The target is the TIR-like domain-containing protein ThsB from Rhodobacterales, part of the Thoeris system of bacterial defense against phages.

Target sequence: MRRLFLSFQMEDKKQVDGVRLMKWNKNMDLEFYDESVRVAYKSTNADYIKRNIREKIRRCSATVCFLGGTTHQSEWVNWELQASREFGNDILLMGLANGPQRLKLPAAVADQTWWLWEPDRLAKFAE

The site combines a helical stretch from K13 to L21, the loop from M22 to K26, and a neighboring patch formed by A97, N98, W117 to D120 and A123. The starting binder was a helical miniprotein of 64 residues that could not be placed reliably on the target.

Starting binder: EEEEIRKAIEYFNSLPIDEAADALEYFLEFFKASPPKDPKRRRFLIRLFLILKRALIRRKRREQ

All structures and binding outcomes here are predictions from modelled interfaces, and none was measured.

The first design, R41Y, scored far above the start. With arginine at this position in the binder's third helix there had been no dependable pose, whereas tyrosine settled against the target's W24 and P119. An aromatic ring suits tryptophan and proline surfaces, which probably gave the binder an anchor. This design became the current lead.

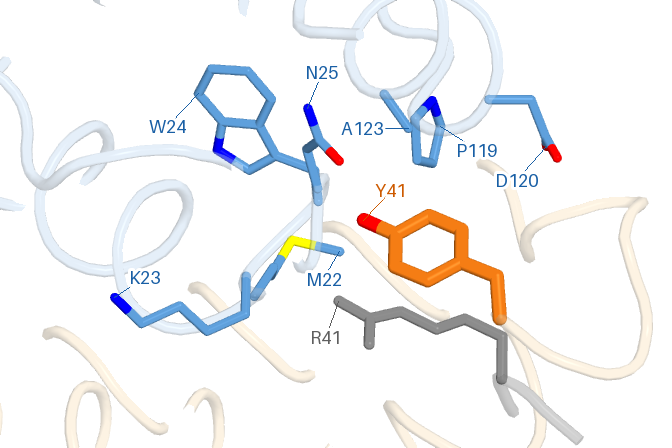
R41Y near target W24 and P119, with the old side chain gray, the new one orange and target residues blue. The close-ups each come from a single predicted structure, whose polar contacts are dashed; the text follows the consensus of the predictions, so the two can differ.

Y11F lowered predicted affinity and was set aside. In the binder's first helix, tyrosine had hydrogen bonded to target D17 while resting on R20 and L21. Phenylalanine touched all three but lacked the hydroxyl for that bond, a possible cost in this design.

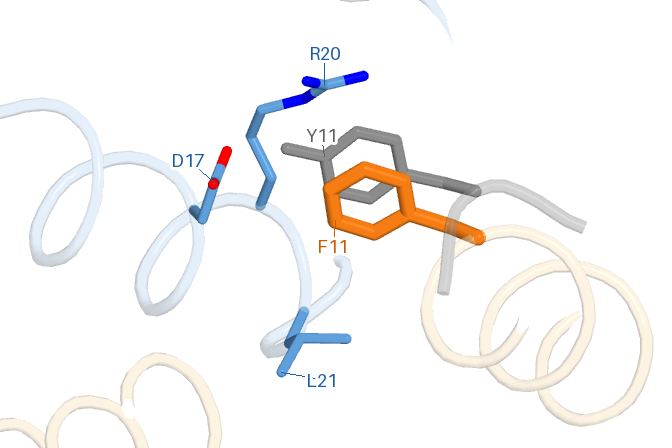
Y11F beside target D17, R20 and L21.

F31L scored far below the current lead. The phenylalanine, in the second helix, had only grazed target M22, and leucine made no lasting contact. Elsewhere, binder D38 lost its backbone hydrogen bond to target D120, and binder Y41 left P119. The ring may therefore have supported the binder's own shape.

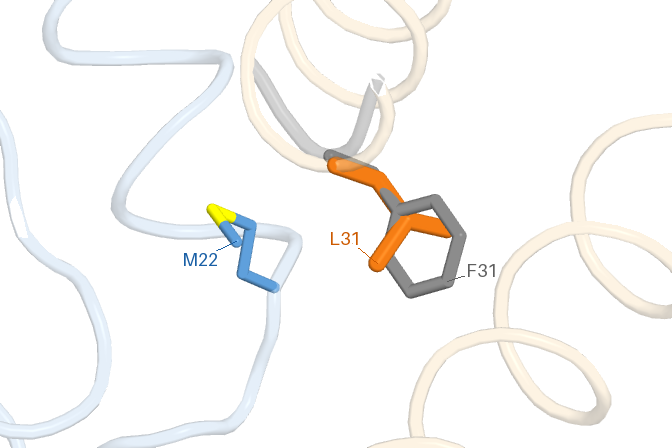
F31L near target M22.

With F30N, predicted affinity rose. Phenylalanine in the second helix had lain against target Q15, V19, M22, L96, A97 and W117. Asparagine gave up V19 and L96 but kept the other packing and a backbone hydrogen bond to W117, and its amide formed a hydrogen bond to Q15. That polar pairing seemed worth more than the lost bulk, and the swap was carried forward.

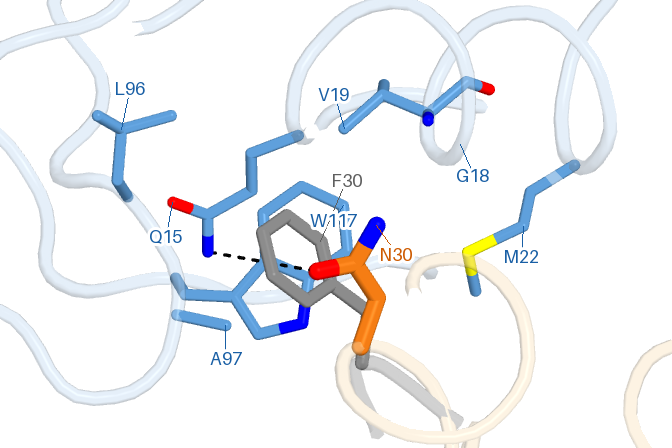
F30N among target Q15, V19, M22, L96, A97 and W117.

N30I came in far below the current lead. Isoleucine packed against target V19, M22 and W117, but both hydrogen bonds at this position disappeared. So did binder D22's salt bridge to target K14 and binder K37's backbone bond to D120, suggesting that the branched side chain had disturbed the wider fit.

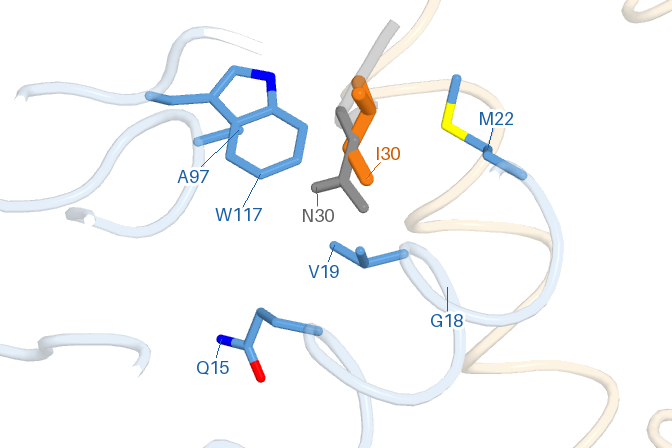
N30I among target Q15, V19, M22 and W117.

Y11K left predicted affinity about level and was not adopted. Lysine gave up tyrosine's bond to target D17 and its packing, and put a positive charge near target R20. Binder Y41 gained contact with target W24, and binder F44 and L48 with K23, which may have offset those drawbacks.

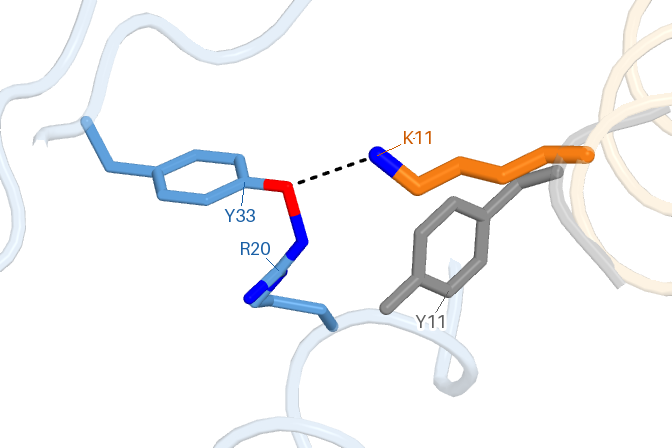
Y11K near target R20, with the old binder overlaid on the new pose.

The pair K7Y+Y26R scored below the current lead. In the first helix, position 7 moved from target W24 to K26. In the second, arginine lay against target K14 and Q15, as tyrosine had. A positive side chain might be unwelcome beside K14, but the effects of the two swaps could not be separated.

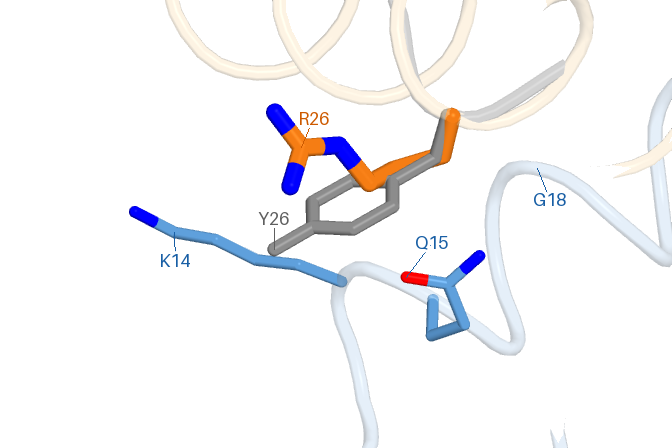
Y26R beside target K14, Q15 and G18.

Predicted affinity fell sharply with A23L. Leucine in the second helix touched the same target residues as alanine, D17 and L21. However, binder Y11 lost its bond to D17, and both it and binder F12 came away from L21. The extra bulk probably held the first helix off the target.

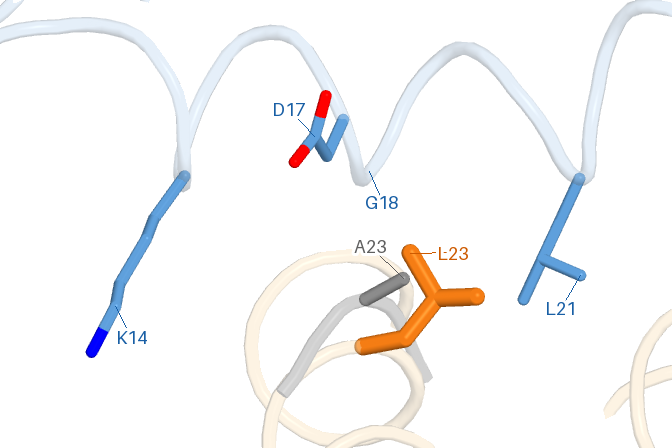
A23L facing target D17 and L21.

D38N scored about the same as the current lead, which stayed in place. Both residues, in the loop between the second and third helices, made a backbone hydrogen bond to target D120. The negative charge appeared dispensable when the side chain kept a similar size and polarity.

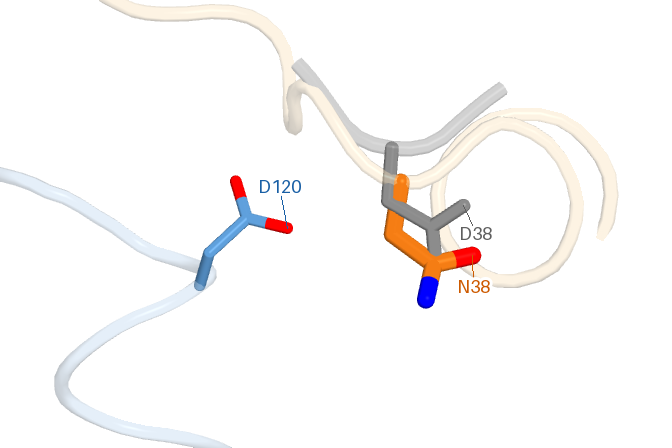
D38N near target D120.

E4Q+Y11F scored above the current lead and replaced it. In the first helix, glutamate's salt bridge to target K23 gave way to a hydrogen bond from glutamine to the K23 backbone, plus packing on target K26. Phenylalanine rested on target D17, R20 and L21 without tyrosine's hydrogen bond. Binder A8 and F44 also gained contact with K23, and binder Y41 with W24, suggesting a closer fit along the target loop. Y11F alone had lowered predicted affinity, but that was before F30N, so neither swap could be given the credit.

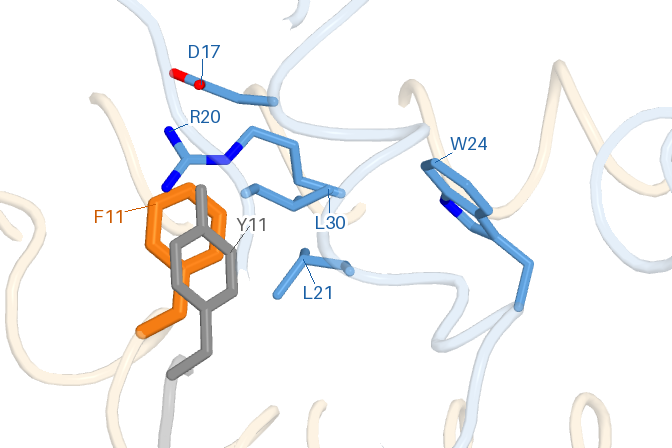
Y11F beside target D17, R20, L21 and W24.

For F11K+N30F, predicted affinity was much lower. Lysine lost the ring's packing on target D17, R20 and L21 and brought like charge close to R20. Phenylalanine at 30 regained target V19 and L96 but gave up the hydrogen bond to Q15. Lysine at 11 had been tolerated earlier and asparagine had outscored phenylalanine at 30, which pointed toward N30F, although neither swap was isolated in this design.

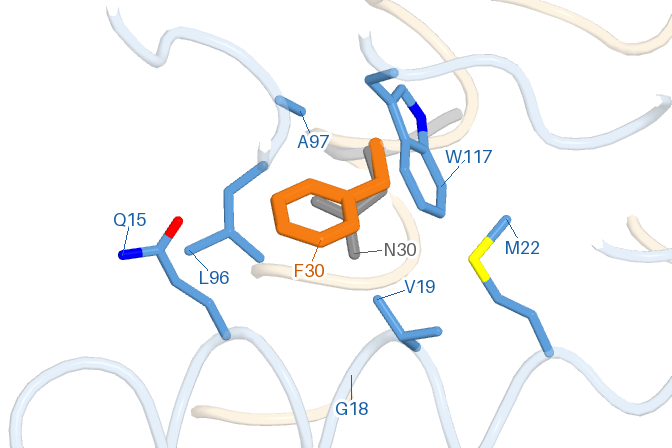
N30F among target Q15, V19, M22, L96, A97 and W117.

A8L+L48Y landed far below the current lead. Both positions, in the first and third helices respectively, had packed against target K23. Leucine at 8 still did, but tyrosine at 48 only brushed L21 and K23, and binder Q4 lost contact with target K26. Enlarging both may have crowded the space around K23.

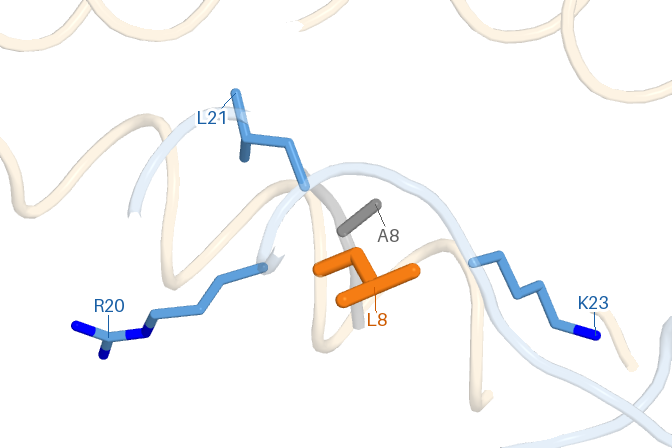
A8L near target R20, L21 and K23, with the old binder overlaid on the new pose.

F11Q gave a lower predicted affinity. Glutamine hydrogen bonded to target K23 but abandoned the ring's packing on D17, R20 and L21. The new bond apparently did not repay that loss here, though the earlier tolerance of lysine showed that a ring was not always needed.

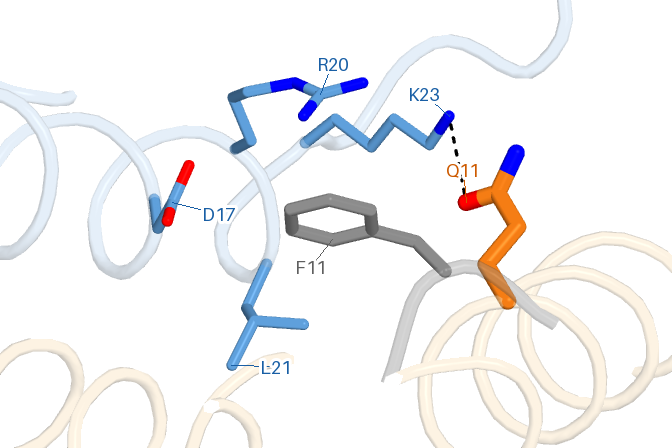
F11Q near target D17, R20, L21 and K23.

D38L scored far below the current lead. The loop residue lost its backbone bond to target D120 and the pose shifted, taking binder N30 away from target Q15 and M22, and binder Y26 away from K14. Since asparagine had been tolerated, a small polar side chain may help hold this loop in shape.

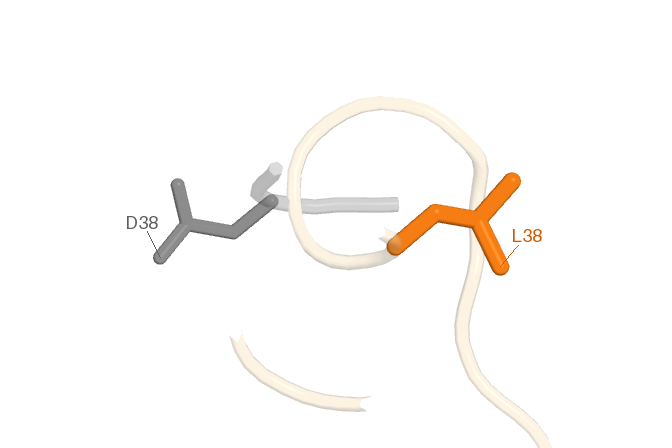
D38L, with the old binder overlaid on the new pose and no target residue close enough to draw.

F27M made little difference to predicted affinity and was not kept. Phenylalanine in the second helix had covered target L21 and M22, while methionine covered G18 and L21. A flexible hydrophobic chain seemed an adequate substitute for the ring on this nonpolar surface.

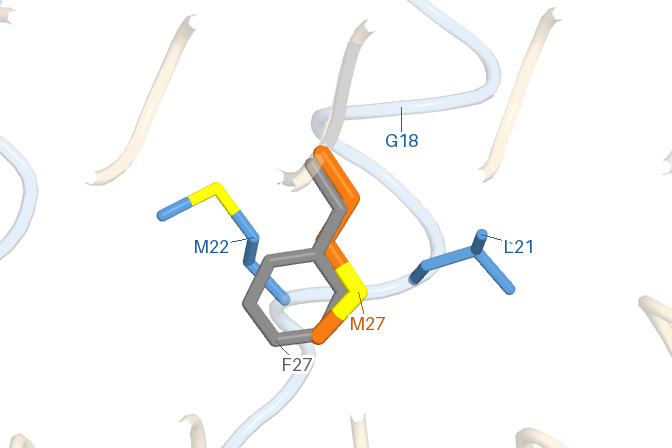
F27M against target G18, L21 and M22.

The A33G design scored below the current lead. Alanine, at the end of the second helix, had lightly touched target A97, N98 and W117, and glycine still skimmed the last two. These small differences explained little, and glycine's tendency to loosen helices may have mattered more.

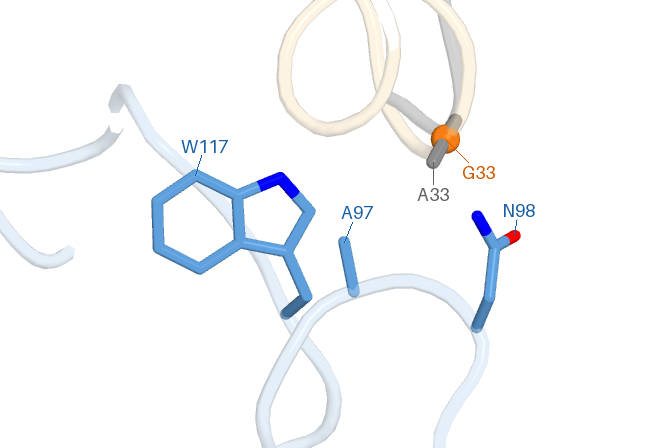
A33G near target A97, N98 and W117.

P36L+L48A brought a steep drop in predicted affinity, and the binder no longer had a reliable pose. The loop proline had been in marginal contact with target P119 and D120, and the third-helix leucine had rested on target K23. Losing the loop's rigidity, the leucine's packing or both could have been responsible.

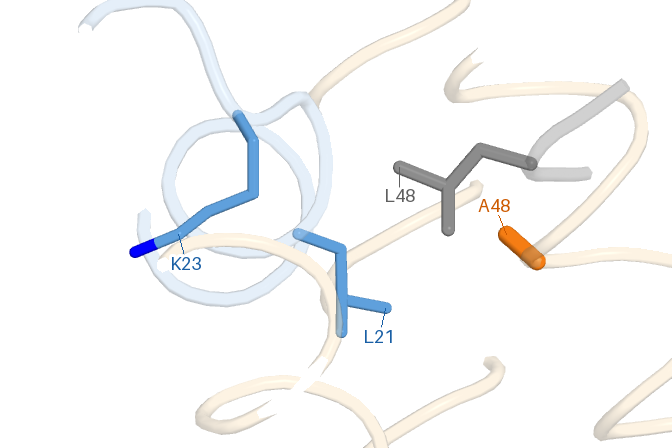
L48A near target L21 and K23, with the variant overlaid on the earlier design's pose.

L45F also scored far below the current lead. Either side chain in the third helix packed against target M22, but with phenylalanine, binder N30 lost its bond to target Q15, binder A8 left K23, and binder S34 moved from W117 to P119. The larger ring probably pushed the surrounding interface out of register.

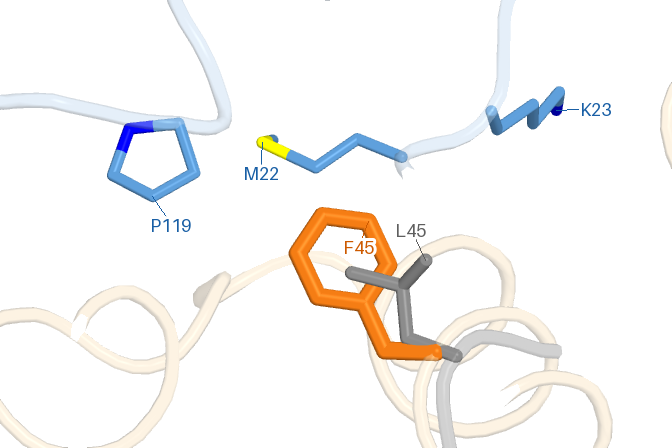
L45F near target M22, K23 and P119.

With N30L, predicted affinity was far lower. Leucine kept the backbone bond to target W117 and packed more broadly, reaching G18 and V19, but could not hydrogen bond to Q15. Because leucine is close to asparagine in size and shape, this was the clearest hint that the amide itself mattered.

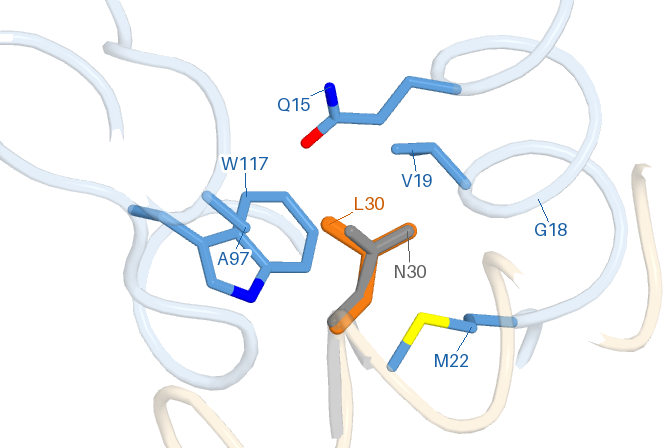
N30L among target Q15, G18, V19, M22, A97 and W117.

The best design overall was E4Q+Y11F+F30N+R41Y, which scored far above the start and had a confidently modelled interface.

Final binder: EEEQIRKAIEFFNSLPIDEAADALEYFLENFKASPPKDPKYRRFLIRLFLILKRALIRRKRREQ

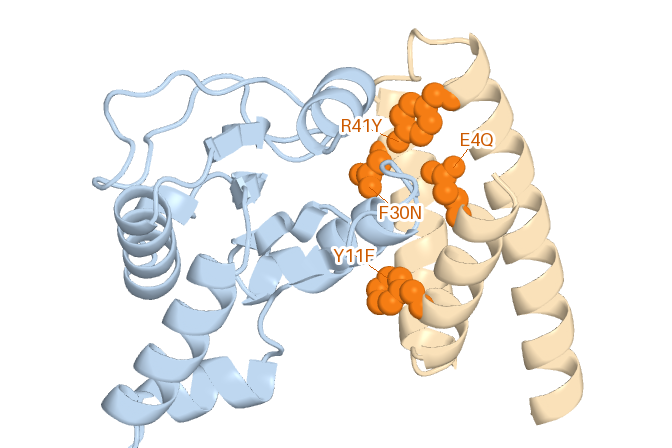
The final complex, with the target pale blue, the binder pale orange and side chains that differ from the start as orange spheres.

For this target, the predictions favor an aromatic anchor at binder position 41, with tyrosine against target W24 and P119. At binder position 30 they favor asparagine, hydrogen bonded to target Q15 and through its backbone to W117. Phenylalanine, isoleucine and leucine all scored below it. The binder's loop reaches target D120 through the backbone of K37 and D38, and position 38 suits a small polar residue, either aspartate or asparagine.

Around these anchors, the modelled interface relies on closely fitted packing. Binder F12, F27 and L52 cover target L21, with methionine also acceptable at 27. Binder L45 meets target M22, and binder A8, F44 and L48 meet target K23. Binder Q4 and F11 were favored as a pair, though the preference at 11 depended on the rest of the design. At the edge, binder E19 and D22 form salt bridges with target K13 and K14, while binder Y26 lies against K14 and Q15.

The predictions argue against added bulk at binder positions 23 and 45, leucine at 31 or 38, and glycine at 33. Changes at 48 also scored poorly, but were only tried alongside other swaps. Overall, they favor keeping the polar contacts and the residues that appear to shape the binder over adding hydrophobic surface.